The target is the methylated-DNA-[protein]-cysteine S-methyltransferase DNA binding domain-containing protein from Pseudomonadota.

Target sequence: MTTEEWHIRAERMITDCIGQGRCITYADLAEAACIPAPHRIHQLTIWLEDLMERDHGLGQPLRAAVVVSRTSGIPARGFFEKLDALGPEDDADPATRHQRLLAQLIPG

Starting antibody Fv, numbered sequentially along each chain: VH: QITLKESGPTLVKPTQTLTLTCTVSGFSLTSDLVNWIRQPPGKALEWLGVIQLGGNTKYNAAFMSRLTITKDNSKNQVVLTMNNMDPVDTATYYCARDNPYGFALSFDYWGQGTLVTVSS VL: DIQMTQSPSSLSASVGDRVTITCKASQDIRDELAWYQQKPGKAPKLLIYDASTRATGVPDRFSGSGYGTDFTFTISSLQPEDIATYFCQQIRSTPVTFGQGTKLEIK

Here is the predicted structure of the unmutated complex.
Amino acid sequence: MTTEEWHIRAERMITDCIGQGRCITYADLAEAACIPAPHRIHQLTIWLEDLMERDHGLGQPLRAAVVVSRTSGIPARGFFEKLDALGPEDDADPATRHQRLLAQLIPG
Amino acid sequence: QITLKESGPTLVKPTQTLTLTCTVSGFSLTSDLVNWIRQPPGKALEWLGVIQLGGNTKYNAAFMSRLTITKDNSKNQVVLTMNNMDPVDTATYYCARDNPYGFALSFDYWGQGTLVTVSS
Amino acid sequence: DIQMTQSPSSLSASVGDRVTITCKASQDIRDELAWYQQKPGKAPKLLIYDASTRATGVPDRFSGSGYGTDFTFTISSLQPEDIATYFCQQIRSTPVTFGQGTKLEIK
Repeated sequence: MTTEEWHIRAERMITDCIGQGRCITYADLAEAACIPAPHRIHQLTIWLEDLMERDHGLGQPLRAAVVVSRTSGIPARGFFEKLDALGPEDDADPATRHQRLLAQLIPG
Repeated sequence: QITLKESGPTLVKPTQTLTLTCTVSGFSLTSDLVNWIRQPPGKALEWLGVIQLGGNTKYNAAFMSRLTITKDNSKNQVVLTMNNMDPVDTATYYCARDNPYGFALSFDYWGQGTLVTVSS
Repeated sequence: DIQMTQSPSSLSASVGDRVTITCKASQDIRDELAWYQQKPGKAPKLLIYDASTRATGVPDRFSGSGYGTDFTFTISSLQPEDIATYFCQQIRSTPVTFGQGTKLEIK
């Protein structure tokens, strides 16, 4: 399974989740995209941060916001660290910040 | 400096209810999760459960009929309540932070633990 | 529930030795496994998560590998401060479950 192939599957899965108005966990996305071992979560994290840079640079809503931790129901700490690095100011707690980002992706 | 500390009674009689409080510092309960895990003397660790950001819980099915986990975000406290204690529940009880990196459900910071003895 | 079986249950090694501990899951857990160190009278310390990722501040003499059901934890050069019990943990499904541990002693 090539790196380009799993990126395509991951992006497609995220698009499907947005269209269905739902989130997906890191583990389920890694499985669905067939990310090759080892270091599956590390590979996924790098790609999600690249996706955030791409969406931000195009002025689009951050699609990575639909990928959440299976225990917290919000994105992992690395997502918020990257979000802060991209520069948007939002002093709210992580769950409130997440709901605002989801509202840009999934209107209603 | 991230810390977690368990507090509560160290001796409980059979049939009584155990209440333990985990007090956390260095992170917020509005962003990170706390799990409860116990270790009977000389035995493997046993996961008890976790309370999620929105207040929903996941419990180990072996304990769920007796187990309640609650939290107060403003007090930095997560509370374990376990009903109908039995001598087999004698263990060191830990609270631990859910690893905020990775697939979750590994535990990157632990409290020192508190030994709870159940005997008459 | 997924059962985790460690081997050996105890071992003695000399400072500088390479130490290997294995963990077997009763079913496929992919790479969803963690390793902990527990020193006497202390809480566990996370060393490795997701089979092979070192936790922050963990020395690089500690490593993990494996996928599926068979996992290996290695200390490349044993140090005196590494005396502890080592546990694996599967994180694939709840209830998350732990191995019974490997007690490591220095000769």

All structures and binding changes described here are computed predictions, not laboratory measurements.

## Trial 1: light 30 and 32

The light chain takes R to Y at position 30 and E to Y at position 32, both in CDR-L1. By the model's reckoning, this variant is a far weaker binder than the starting design, which remains the incumbent, or best design so far. Light R30 forms a salt bridge with target E31, while light E32 pairs with target R40 and R70. Neutral tyrosines cannot replace these charge pairs, a plausible cause, although the variant cannot be placed reliably on the target.

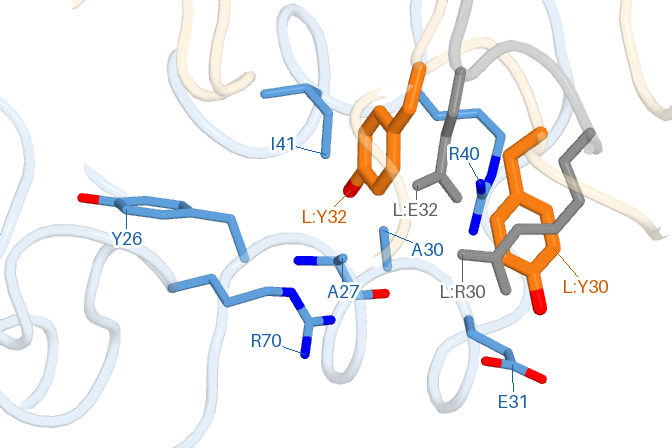
Light R to Y at 30 and E to Y at 32 near target E31, R40 and R70, with old side chains gray, new ones orange and target residues blue. Here and below, any dashes link polar atoms that lie close in one sampled model; the text goes by what most predictions agree on, which may be fewer bonds.

## Trial 2: heavy 30 and 32

With T to V at position 30 and D to K at position 32 in CDR-H1, the antibody ends up binding far worse in the prediction. Heavy T30 only grazes target D93 and P94, but heavy D32 forms a salt bridge with target R77. No dependable structure emerges. Lysine would presumably repel that arginine, but the two mutations are not separated.

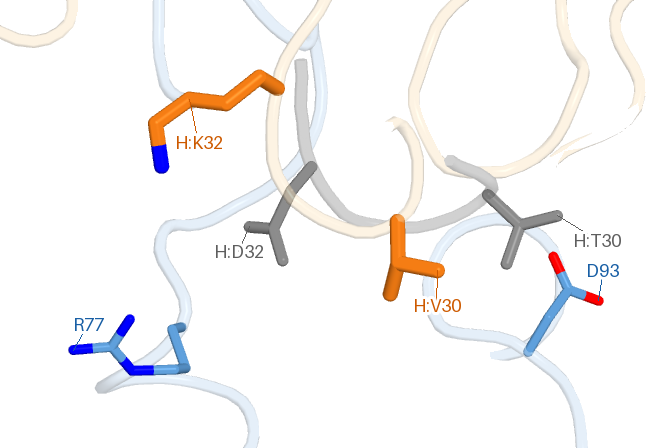
Heavy T to V at 30 and D to K at 32, with target R77 and D93.

## Trial 3: heavy 100 and 103

P to A at position 100 and F to M at position 103 in CDR-H3 leave predicted binding about flat, so the incumbent stays. Heavy A100 keeps proline's packing and backbone hydrogen bond with target R77. Heavy M103 still lies against target A27 and I41 but gives up phenylalanine's contacts with Y26, R40 and R70. A new hydrogen bond from the light R92 backbone to target R70 may offset some of this.

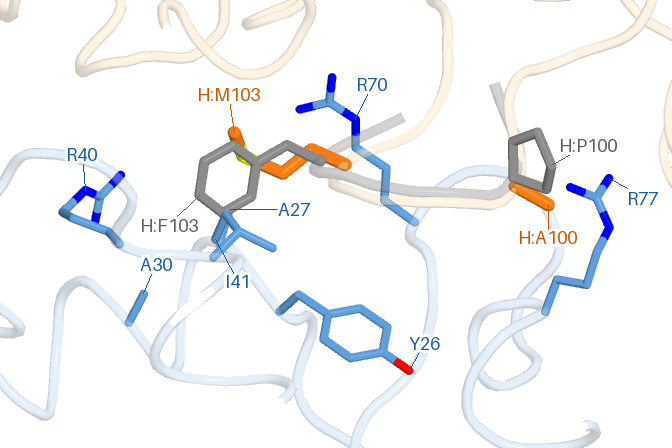
Heavy P to A at 100 and F to M at 103, with target Y26, A27, I41 and R77.

## Trial 4: heavy 98 and 102

With D to S at position 98 and G to R at position 102 in CDR-H3, modelled engagement of the target wanes sharply. In the incumbent, heavy D98 rests against target T71 and heavy G102 brushes target I41. Arginine may be too large for the glycine's place, but the variant's position is uncertain and either mutation could be responsible.

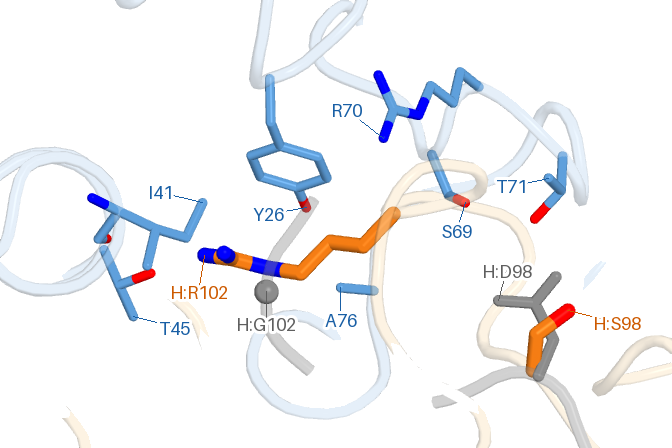
Heavy D to S at 98 and G to R at 102, overlaid on the incumbent's pose near target I41 and T71.

## Trial 5: heavy 32

The variant with D to E at heavy position 32 is, by the model's reckoning, a weaker binder than the incumbent. Glutamate retains the charge that pairs with target R77 but is one methylene longer. Reach therefore seems to matter as well as charge, though there is no trustworthy structure to confirm it.

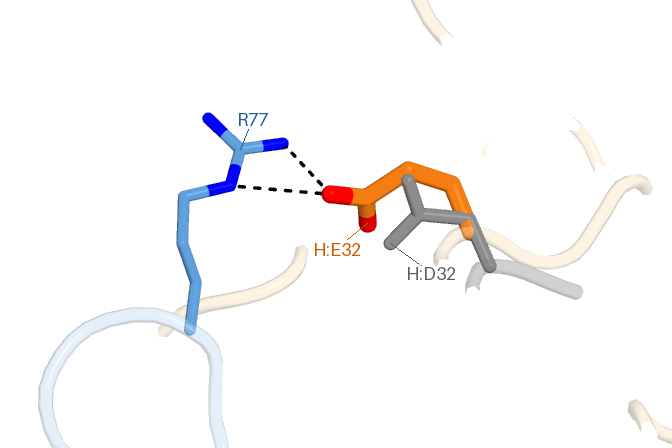
Heavy D to E at 32, beside target R77.

## Trial 6: heavy 104

As for A to S at heavy position 104, the antibody is predicted to bind about as well as before, and alanine stays. With serine, packing against target T71 fades, and the backbones of heavy 103 and 104 lose their hydrogen bonds to target R70. The light R92 backbone bonds to that arginine instead, perhaps compensating.

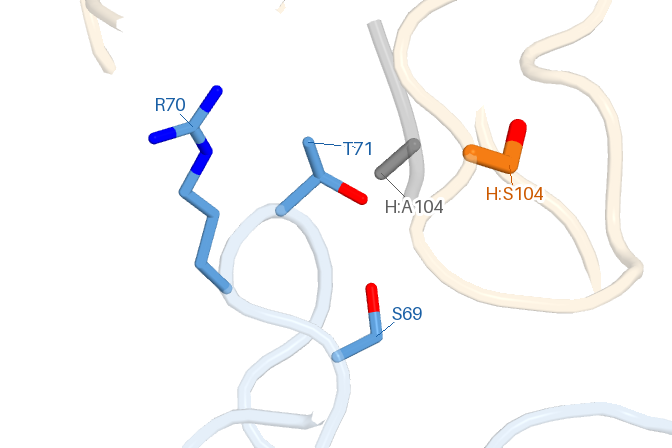
Heavy A to S at 104, with target S69, R70 and T71.

## Trial 7: heavy 33 and light 52

L to R at heavy position 33 and S to D at light position 52 send predicted binding far below the incumbent's. Heavy L33 sits against target T71 and S72, and light S52 hydrogen-bonds to target H39. A long, charged arginine may fit poorly where leucine packs, but the variant has no reliable placement, and this pair alone cannot assign the loss.

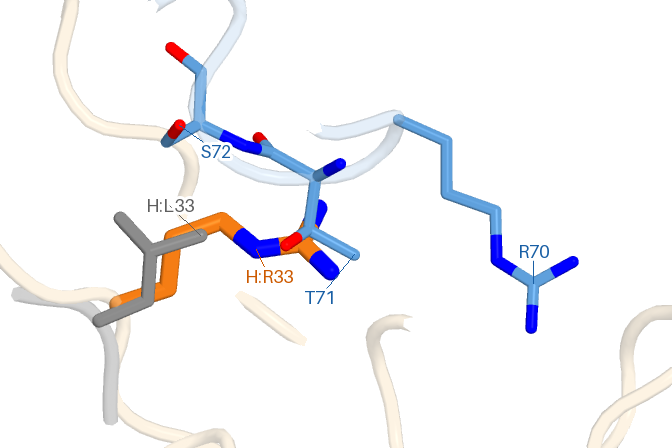
Heavy L to R at 33, overlaid on the incumbent's pose near target R70, T71 and S72.

## Trial 8: light 30

With R to Y at light position 30 alone, computed engagement falls steeply, and the new contacts cannot be read with confidence. This half of trial 1 is thus enough for a large loss, probably because tyrosine cannot pair with target E31 as arginine does. The separate effect of tyrosine at light 32 remains unknown.

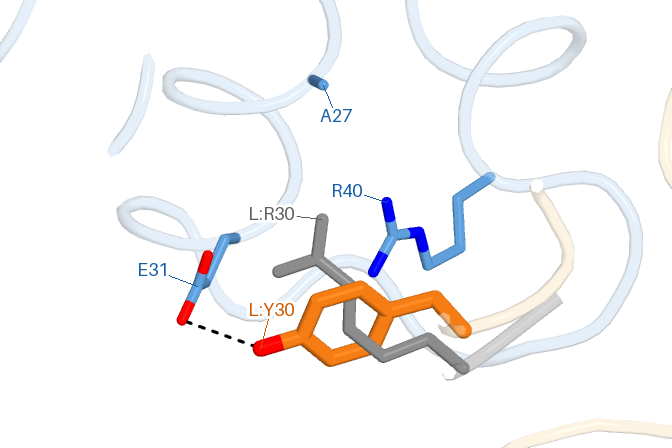
Light R to Y at 30, with target A27, E31 and R40.

## Trial 9: light 52

S to D at light position 52, in CDR-L2, gives what the model reckons a stronger binder, and this becomes the incumbent. Where serine hydrogen-bonds to target H39, aspartate bonds to that residue's backbone and also packs against it. A carboxylate is a good acceptor for a backbone amide, which may outweigh the lost salt bridge between light E32 and target R40. The loss in trial 7 now points toward heavy R33.

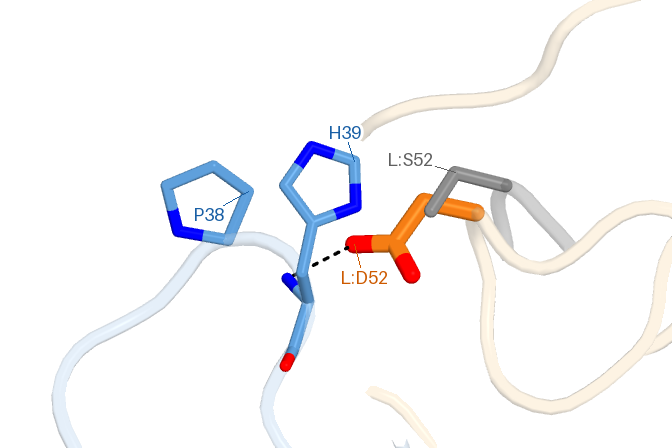
Light S to D at 52, with target P38 and H39.

## Trial 10: heavy 30 and 33

With T to Y at heavy position 30 and L to F at heavy position 33, the antibody ends up binding far worse in the model. The threonine lies at the rim, by target D93 and P94, while the leucine meets target T71 and S72. Either aromatic ring might crowd its site, but no credible structure is available to show it.

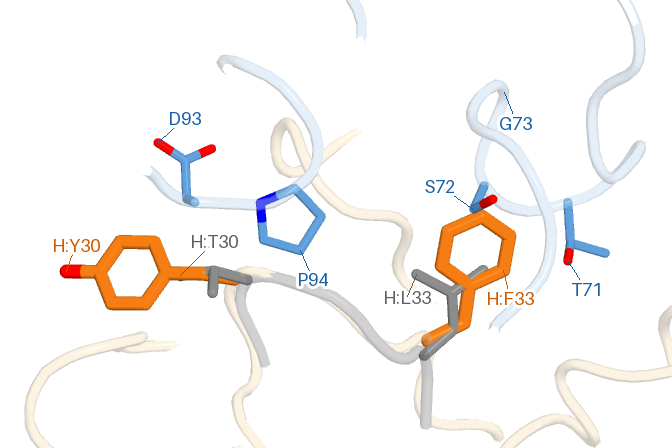
Heavy T to Y at 30 and L to F at 33, overlaid on the incumbent's pose near target T71, S72, D93 and P94.

## Trial 11: light 31

D to E at light position 31 brings predicted binding down relative to the incumbent. Aspartate packs against target R40 and forms a salt bridge with it, whereas glutamate lies against target I41 instead. Heavy F103 also shifts, from target A27 and A30 to T45 and A76. The longer side chain apparently carries its charge away from its partner.

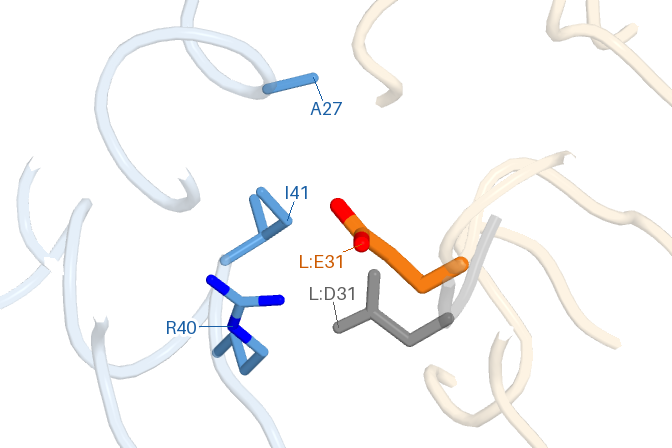
Light D to E at 31, with target A27, R40 and I41.

## Trial 12: heavy 103 and 105

With F to T at heavy position 103 and L to F at heavy position 105, modelled engagement intensifies, and both mutations join light D52 in the incumbent. Heavy T103 keeps contact with target Y26 and I41, releases A27 and A30, and bonds through its backbone to target S69 and the R70 backbone. Heavy F105 extends leucine's packing from target T71 to R70 and adds a backbone hydrogen bond to T71. Light R30 also gains a salt bridge with target D28. Moving the bulk along CDR-H3 may seat it better against the target loop, though neither mutation can be credited alone.

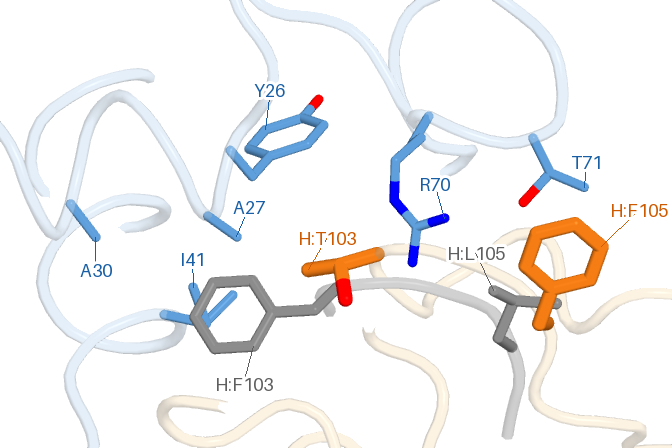
Heavy F to T at 103 and L to F at 105, with target Y26, I41, R70 and T71.

## Trial 13: heavy 98 and 101

The variant with D to Y at heavy position 98 and Y to Q at heavy position 101 is computed to be a far weaker binder than the incumbent. Heavy Y98 still touches target T71 but lacks the hydrogen bond that aspartate now makes there. Heavy Q101 stays against target R77 but loses tyrosine's packing and hydrogen bond with target E81. Either loss could contribute.

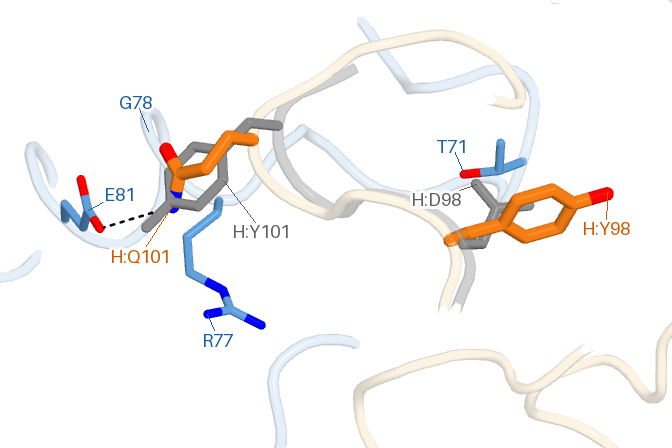
Heavy D to Y at 98 and Y to Q at 101, with target T71, R77 and E81.

## Trial 14: heavy 98

As for D to S at heavy position 98 alone, the antibody is expected to bind far worse. Serine scarcely reaches target T71, losing both the packing and the hydrogen bond. Since the serine and tyrosine variants all fare poorly, a short carboxylate seems best suited to this threonine.

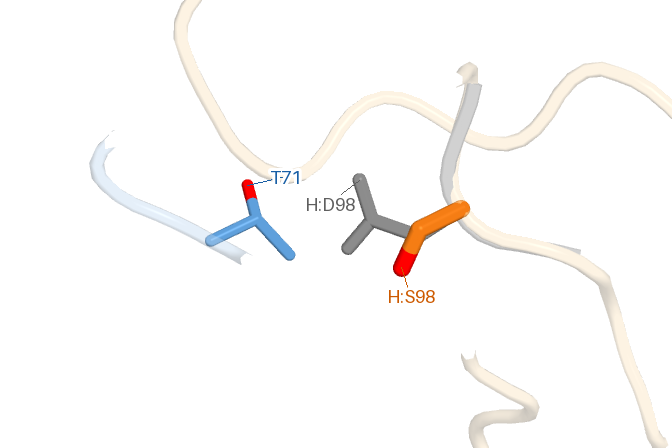
Heavy D to S at 98, beside target T71.

## Trial 15: heavy 104

A to S at heavy position 104, now between T103 and F105, leaves predicted binding roughly flat and is not carried forward. Both residues lie against target R70, and heavy T103 loses its contact with target I41. As in trial 6, the added hydroxyl appears to bring little.

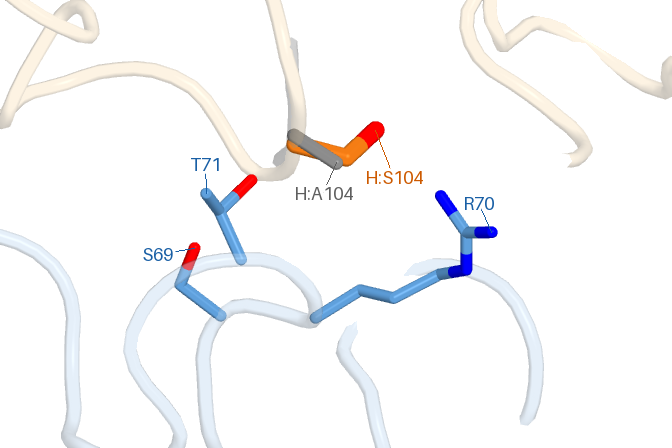
Heavy A to S at 104, near target S69, R70 and T71.

## Trial 16: light 91

With I to G at light position 91, in CDR-L3, predicted engagement intensifies greatly, and the variant becomes the incumbent. The isoleucine backbone hydrogen-bonds to target R70, which glycine only skims. Light E32 gains packing against target R70 and light D31 against target I41, while heavy T103 and A104 lose contacts. Removing a branched side chain may let the loops settle differently, but the contacts do not explain so large a gain.

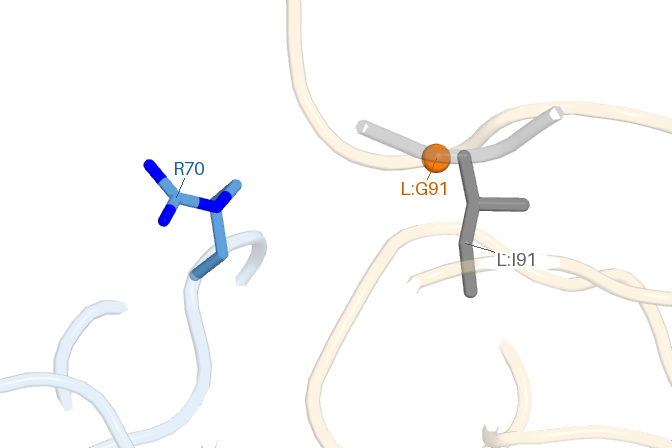
Light I to G at 91, beside target R70.

## The resulting design

The best design carries heavy T103 and F105 with light D52 and G91. It is predicted to bind far better than the start, with a confidently modelled interface.

Final sequence: VH: QITLKESGPTLVKPTQTLTLTCTVSGFSLTSDLVNWIRQPPGKALEWLGVIQLGGNTKYNAAFMSRLTITKDNSKNQVVLTMNNMDPVDTATYYCARDNPYGTAFSFDYWGQGTLVTVSS VL: DIQMTQSPSSLSASVGDRVTITCKASQDIRDELAWYQQKPGKAPKLLIYDADTRATGVPDRFSGSGYGTDFTFTISSLQPEDIATYFCQQGRSTPVTFGQGTKLEIK

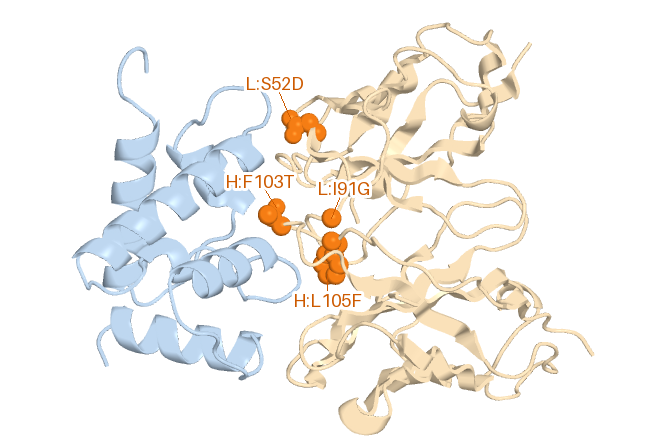
The whole final complex, with the target pale blue, the binder pale orange and side chains that differ from the start as orange spheres.

The predictions favor a binder that fits closely around target R70, T71 and S72, using leucine at heavy 33, aspartate at heavy 98, and threonine at heavy 103 together with phenylalanine at heavy 105. Nearby, light E32 pairs with target R70, glycine is preferred to isoleucine at light 91, and either alanine or serine serves at heavy 104.

Around this core, they favor well-placed charged and polar groups: heavy D32 for target R77, heavy Y101 for target R77 and E81, light R30 for the acidic target D28 and E31, and light D52 for target H39. They argue against lengthening the aspartate at heavy 32 or light 31, replacing the one at heavy 98, or putting tyrosine at light 30. On the weaker evidence of paired mutations, they also disfavor a positive charge at heavy 32 and larger side chains at heavy 33.